# Shaping a minibinder against a PemK/MazF toxin

The target is an alphaproteobacterial PemK/MazF family toxin from a type II toxin-antitoxin system.

Target sequence: MTPTAGNKPIPQDGDVVWVDFDPVKGKEQAGPRPAVILSTAPMHEASRMAIICPVTSNLNPWPAKVFLPEGFSVKGAILVDQVRSVDRTMRGFRFIARIPDEILAEARFKLAALIGIDLFAIARGAGQN

Starting 63-residue minibinder: MEKTEEEKREEAAKKGMKIYWRLRREGKAGSYSSLSPSELSDVLAYMYISVRNPSFYFYFLKQ

Co-folded model of the target and the binder:
């Protein structure tokens, strides 16, 4: 089955892509900005949707931020509390870079906590005592 | 004296905070597979409380 995402490879989790966030209204700024892909290639092969988190240039401390490494090609922090589902065939995804695996893992741990998945309790239950 | 689940999580989170920021200082952010099960559990408690309670995050951030 040939992907329908034009001539580009299927996006991978951990990719940083340029995404136009129009027509979102509210407190988020409109227009293109970087975003980190959290969803995986199997989802992208089966669906036109992707789950992403925008990257902000605002470096003020906030617990739902995951700061990108020094010297990384994209400056800023991942805003995990602004996770969204977008239609990637209707929005142009342009690849910029790929985050280190440890940064992706932290974003996923924080997302789990934000949506009420208590990984602390699950870890303790597996090793009861 | 009984400890509630919340109290257990808070105790673990205080330990997890030290581990979380130590890893960052050492350039080992995300190196969770090298942690003991107890250390990983503590770090998970810290992240769980921090993202759900910004007052907790800012209080300990200033420590």
């Amino acid at each position: 089955m040939t992907p329908t995402a034009g001539n580009k490879p299927i996006p991978q989790d951990g990719d940083v892509v340029w995404v136009d966030f129009d027509p979102v209204k509210g407190k988020e700024q409109a227009g293109p900005r970087p975003a980190v892909i959290l969803s995986t290639a199997p989802m992208h092969e089966a669906s036109r949707m992707a789950i992403i988190c925008p990257v902000t240039s605002n470096l003020n401390p906030w617990p739902a931020k995951v700061f990108l490494p020094e010297g990384f090609s994209v400056k800023g922090a991942i805003l995990v509390d602004q996770v969204r589902s977008v239609d990637r065939t209707m929005r142009g995804f342009r690849f910029i870079a790929r985050i280190p695996d440890e940064i992706l893992a932290e974003a996923r741990f924080k997302l789990a906590a934000l949506i009420g998945i208590d990984l602390f309790a699950i870890a303790r239950g597996a090793g009861q005592n | 004296m009984e400890k509630t689940e919340e109290e257990k999580r808070e105790e673990a989170a205080k330990k997890g905070m030290k581990i979380y920021w130590r890893l960052r200082r050492e350039g080992k952010a995300g190196s969770y597979s090298s942690l003991s099960p107890s250390e990983l559990s503590d770090v998970l408690a810290y992240m769980y409380i921090s993202v759900r309670n910004p007052s907790f995050y800012f209080y300990f951030l200033k420590q």

The site combines a helical stretch of the target, including E106, F109, K110, A113 and F120, with loop residues P61, W62, P63 and D118. The binder's first two helices face the helical stretch and D118, while its third lies against P61 through P63.

Every structure and outcome here is a prediction, with no experimental measurements behind it. Swaps are always in the binder, and each design is compared with the parent sequence, the best one so far.

## Design 1: Y32E+M47A+Y48L

Y32 grazes target E106, M47 rests against target E106, F109 and K110, and Y48 covers target A113 and D118. These swaps are predicted to destabilize the complex severely, leaving no reliable pose. Shrinking central side chains probably removes packing, and E32 may repel E106.

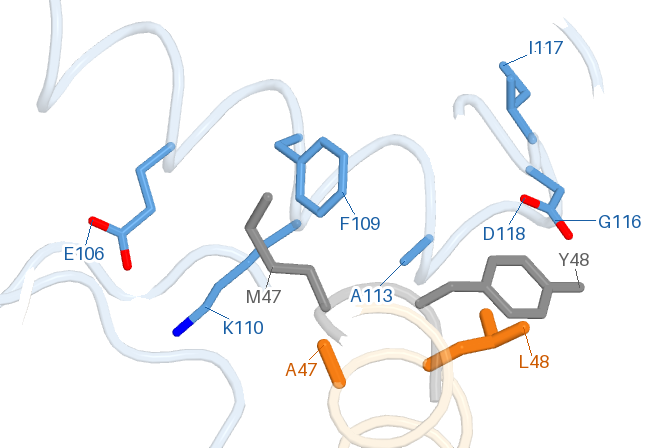
Y48L and M47A near target F109, K110, A113 and D118, with old side chains gray, new ones orange and target residues blue. In every panel, a dashed line is a polar contact in that particular model; only those that persist from model to model count as bonds in the text.

## Design 2: S41I+Y48K+P54L

S41 brushes target F120 and R124, Y48 lies on A113 and D118, and P54 nestles against the target's W62 and P63. Predicted affinity decreases sharply. The binder cannot be placed with confidence, so the responsible swap is unclear.

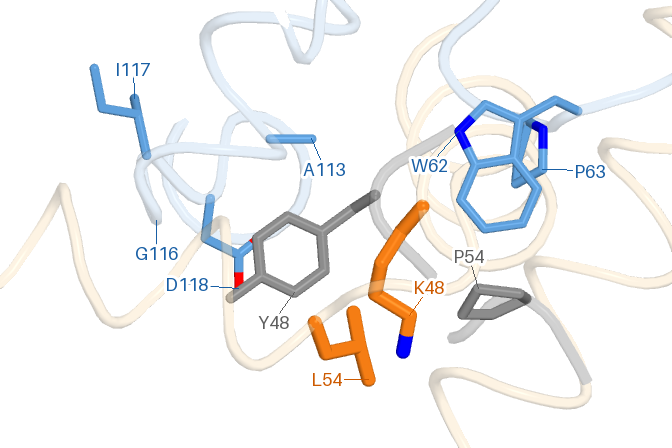
Y48K and P54L, overlaid on the parent pose, near target W62, P63, A113 and D118.

## Design 3: Y48R+F58M

Y48 meets target A113 and D118, and F58 leans on target W62. The pair is expected to hurt badly, and no dependable pose emerges. Arginine could in principle pair with D118, but flexible chains may be poor substitutes for these aromatic rings.

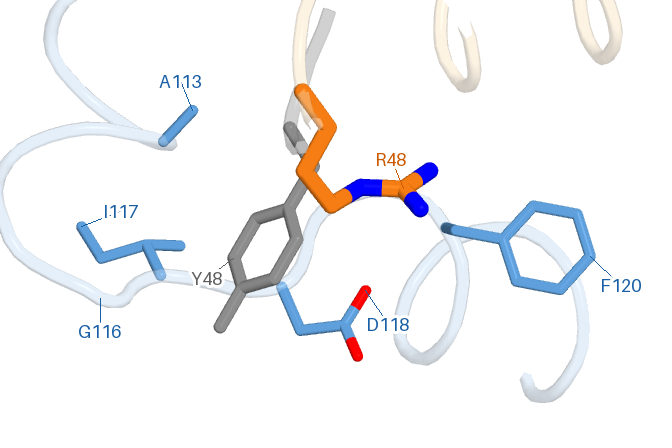
Y48R beside target A113, I117, D118 and F120.

## Design 4: K28L+S41A

K28, in a loop, has no lasting target contact, while S41 on helix 2 only skims target F120 and R124. This combination is predicted to be advantageous and becomes the parent sequence. A41 now packs against F120, while L28 finds no stable partner. A small, helix-friendly methyl group plausibly suits that ring, though either swap could contribute.

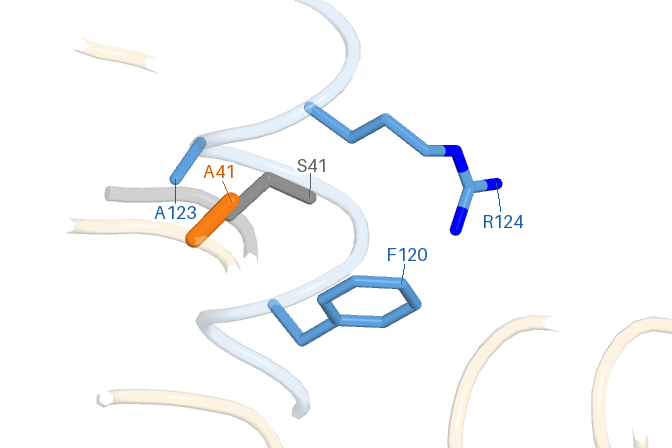
S41A near target F120, A123 and R124.

## Design 5: Y20K+S31N

Y20 hydrogen-bonds to target E106 and K110, and S31 lightly touches target E102. Predicted affinity decreases. K20 forms a salt bridge with E106, but binder R24 loses its own, and N31 remains peripheral. Tyrosine's hydroxyl can both donate and accept hydrogen bonds, which likely suits this oppositely charged pair better than lysine does.

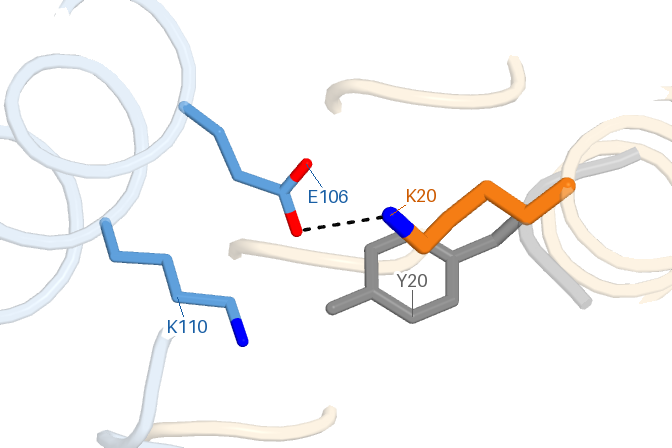
Y20K next to target E106 and K110.

## Design 6: E5R+A29F+Y48Q

E5 forms a salt bridge with target R124, A29 grazes target E102 and I103, and Y48 spans target A113, I117 and D118. The set is predicted to be damaging. R5 and F29 make no consistent contact, while Q48 keeps A113 and hydrogen-bonds to D118 but leaves I117. The new bond may not repay the lost ring and salt bridge.

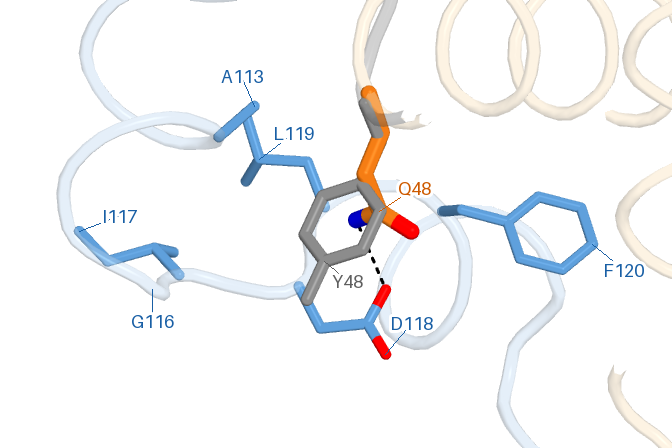
Y48Q near target A113, I117 and D118.

## Design 7: A41T+L44Y+V51I

A41 touches target F120, L44 sits among target F109, L119 and F120, and V51 fits between target P63, K110, A113 and L114. Enlarging all three is expected to hurt. T41 keeps its contact and I51 adds target A64, but Y44 retains only F109. Binder Y20 also loses its bond to E106, suggesting that the extra bulk disturbs a close fit.

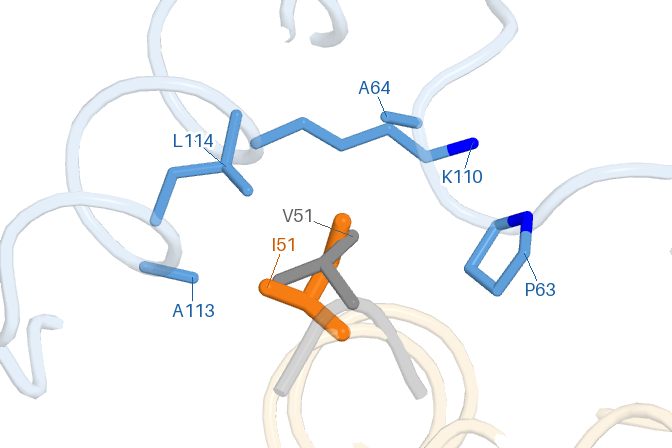
V51I among target P63, A64, K110, A113 and L114.

## Design 8: Y20I+S50E

Y20 bonds to target E106 and K110, while S50 is at the fringe of target P63. The predicted loss of affinity is large. E50 gains a salt bridge with K110, but I20 disengages and binder R24 loses its bridge to E106. Isoleucine lacks tyrosine's reach and hydroxyl, which probably outweighs the new charge pair.

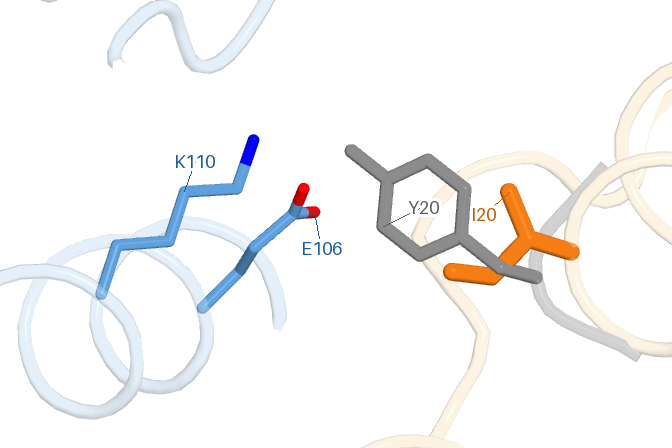
Y20I with target E106 and K110.

## Design 9: E5N+V51W

E5 pairs with target R124, and V51 occupies the hollow formed by target P63, K110, A113 and L114. The swaps are predicted to destabilize the complex. N5 hardly reaches R124, W51 contacts target W62 and L114, and binder P54 comes off P63. Tryptophan looks too large for the space valine fills.

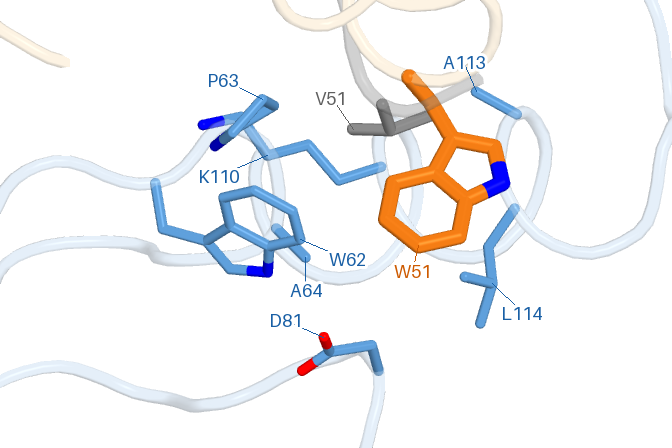
V51W near target W62, P63, K110, A113 and L114.

## Design 10: R24Q+A29S+R52T

R24 makes a salt bridge with target E106, A29 skims target E102 and I103, and R52 hydrogen-bonds to the backbone of target A113. Predicted affinity increases, making this the new parent sequence. Q24 hydrogen-bonds to E106, S29 has no persistent contact, and T52 only brushes A113. Binder L28 now meets target P69, and binder S31 and Y32 settle against E102, so better loop seating may explain the gain.

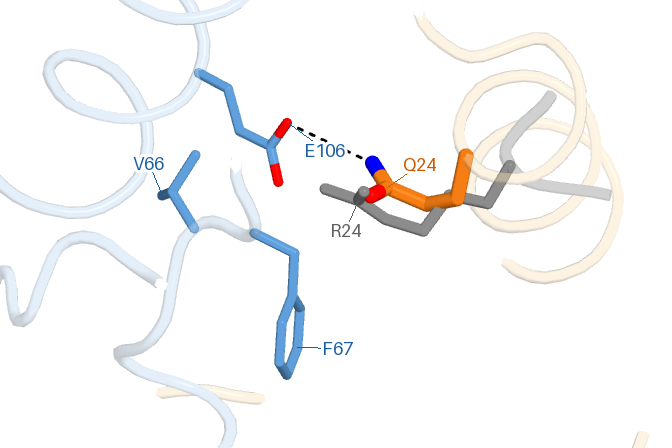
R24Q near target V66, F67 and E106.

## Design 11: R9V+Y57V+F58L

R9 pairs with target D118 and rests on F120, while Y57 and F58 both cover the target's P61, W62 and P63. This trio is predicted to be highly damaging. The pose shifts: V9 keeps only F120, V57 scarcely touches P63, and L58 loses contact. Aromatic rings stack well on proline and tryptophan, so their removal, along with the salt bridge, likely loosens the binder.

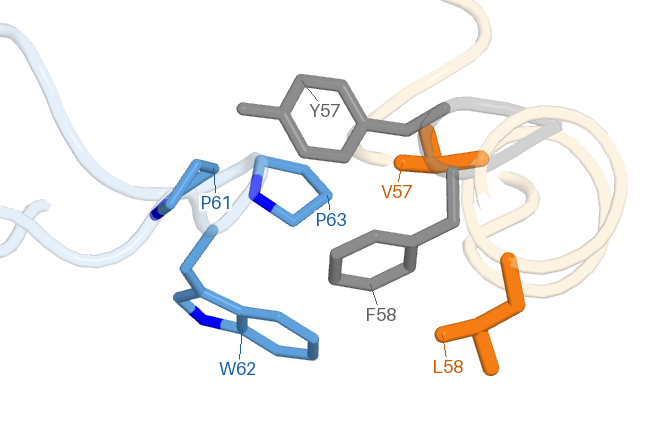
Y57V and F58L beside target P61, W62 and P63.

## Design 12: Y20G+G30A+L40Q

Y20 engages target E106 and K110, G30 grazes target E102, and L40 lies against target F109. Predicted affinity falls steeply, with no trustworthy pose. Glycine removes the bonding side chain and may weaken helix 1, while glutamine is probably a poorer partner for F109.

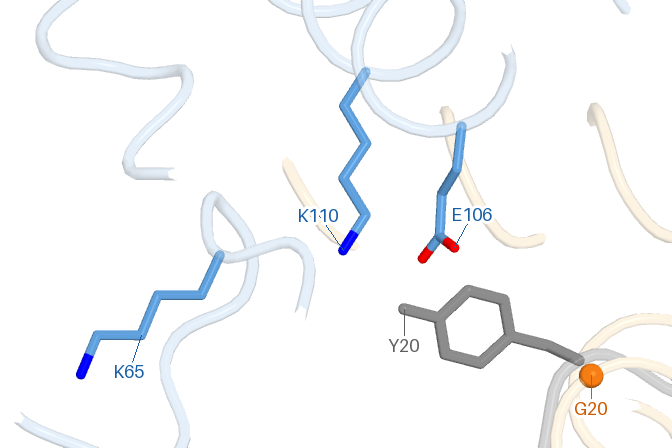
Y20G near target K65, E106 and K110.

## Design 13: E5D+K8Y+Y20H

E5 pairs with target R124, K8 brushes target F120, and Y20 links to target E106 and K110. These swaps are expected to hurt considerably. D5 preserves the salt bridge and Y8 rests on R124, but H20 makes only glancing contact with E106. Histidine, though polar and aromatic, seems too short to reproduce tyrosine's bonds.

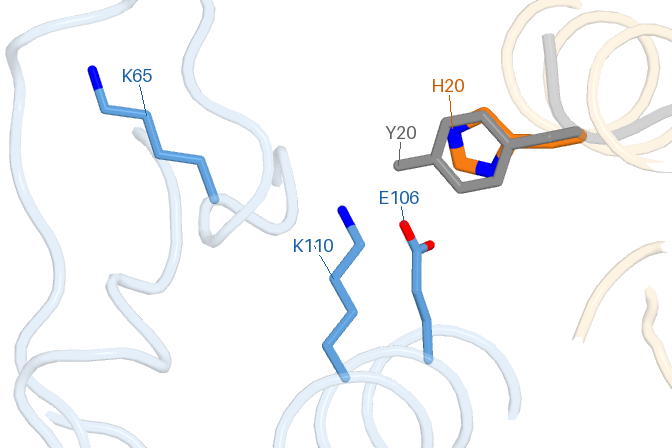
Y20H with target K65, E106 and K110.

## Design 14: S33A+P37Q+A45N

S33 skims target E102, P37 touches target G127, and A45 sits against target F120. The combination is predicted to destabilize the complex. A33 and Q37 lack steady partners, N45 stays on F120, and binder A12 and Q24 lose their holds on F120 and E106. A larger, polar amide may fit poorly beside that ring.

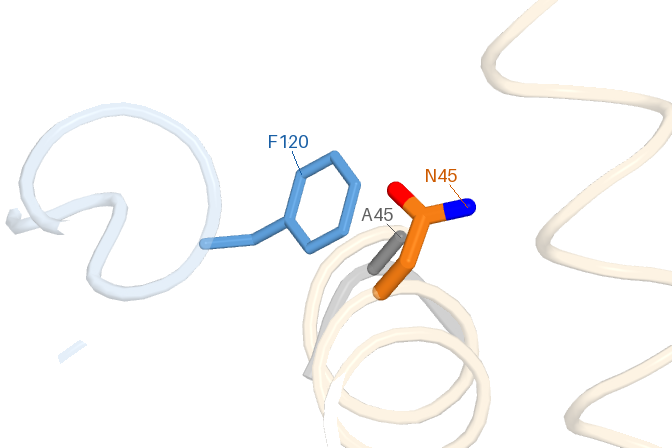
A45N against target F120.

## Design 15: K8L+M17A+F60Y

K8 only grazes target F120, and neither M17 nor F60 has a regular target contact. The swaps are predicted to stabilize the complex, and all carry forward into the parent sequence. L8 skims F120 and R124, A17 and Y60 stay unengaged, and binder Y48 picks up target I117. Other packing is lost, so the contacts do not clearly explain the gain.

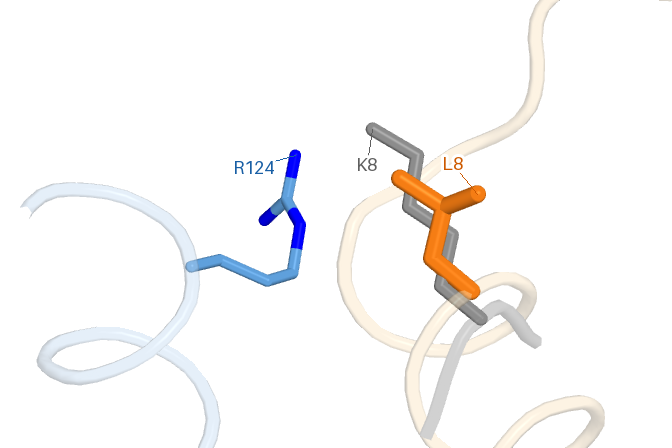
K8L near target R124.

## Design 16: L8E+P54F

L8 lightly touches target F120 and R124, and P54 sits against target W62 and P63. Predicted affinity decreases. E8 gains a salt bridge with R124 and F54 keeps proline's partners, but binder V51 loses K110 and binder F58 loses W62. The bulkier ring may push its neighbors off the surface.

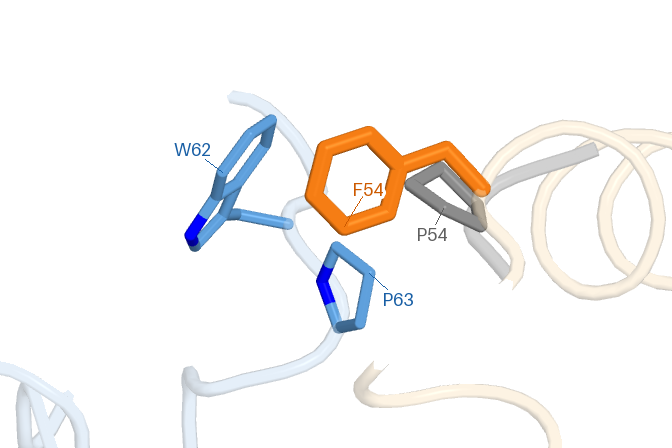
P54F beside target W62 and P63.

## Design 17: L44Y+Y48Q+Y57I

L44 contacts target F109, L119 and F120, Y48 covers target A113, I117 and D118, and Y57 lies along target P61, W62 and P63. The set is predicted to destabilize the complex strongly. In a shifted pose, Y44 keeps only F109, I57 keeps only W62, and Q48 trades I117 for F109 and F120. Reshaping helices 2 and 3 together probably spoils their fit.

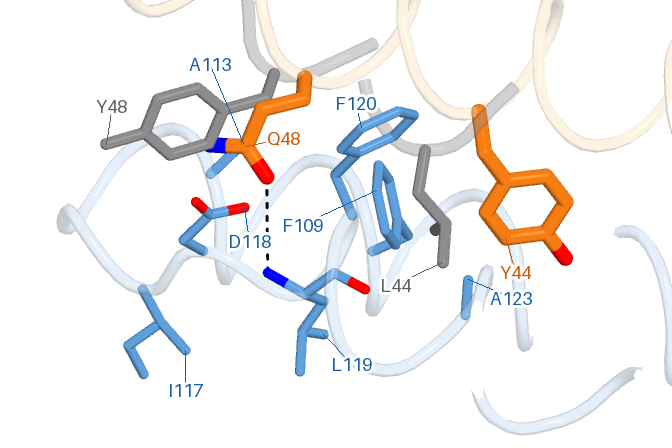
Y48Q and L44Y near target F109, A113, D118, L119 and F120.

## What this target wants

Design 15 is the best overall, carrying K8L+M17A+R24Q+K28L+A29S+S41A+R52T+F60Y. Its interface is confidently modelled, and its predicted affinity is far above that of the starting binder.

Final sequence: MEKTEEELREEAAKKGAKIYWRLQREGLSGSYSSLSPSELADVLAYMYISVTNPSFYFYYLKQ

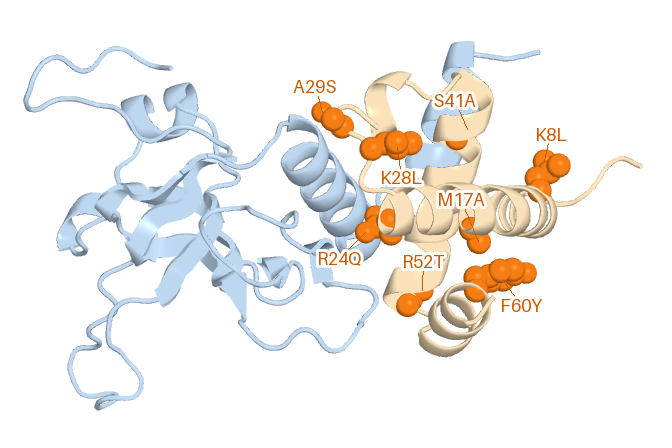
The final complex, with the target pale blue, the binder pale orange and side chains that differ from the start as orange spheres.

Every design changes several residues, so preferences at single positions are inferences. The predictions favor a hydrophobic center on binder helix 2: L40, L44 and M47 around target F109, small alanines at 41 and 45 against F120, Y48 over A113, I117 and D118, and a compact V51 beside L114.

On helix 1, they favor Y20 bonding to target E106 and K110, with Q24 and loop residue Y32 also engaging E106, and R9 pairing with D118. On helix 3, they favor a compact P54 and aromatic Y57 and F58 against the target's P61, W62 and P63.

The models argue against replacing binder Y20 or Y48, adding bulk at 41, 44, 51 or 54, stripping the rings from helix 3, or giving up these contacts for a new salt bridge. The predicted gains come from changes around the edges that leave the central side chains in place.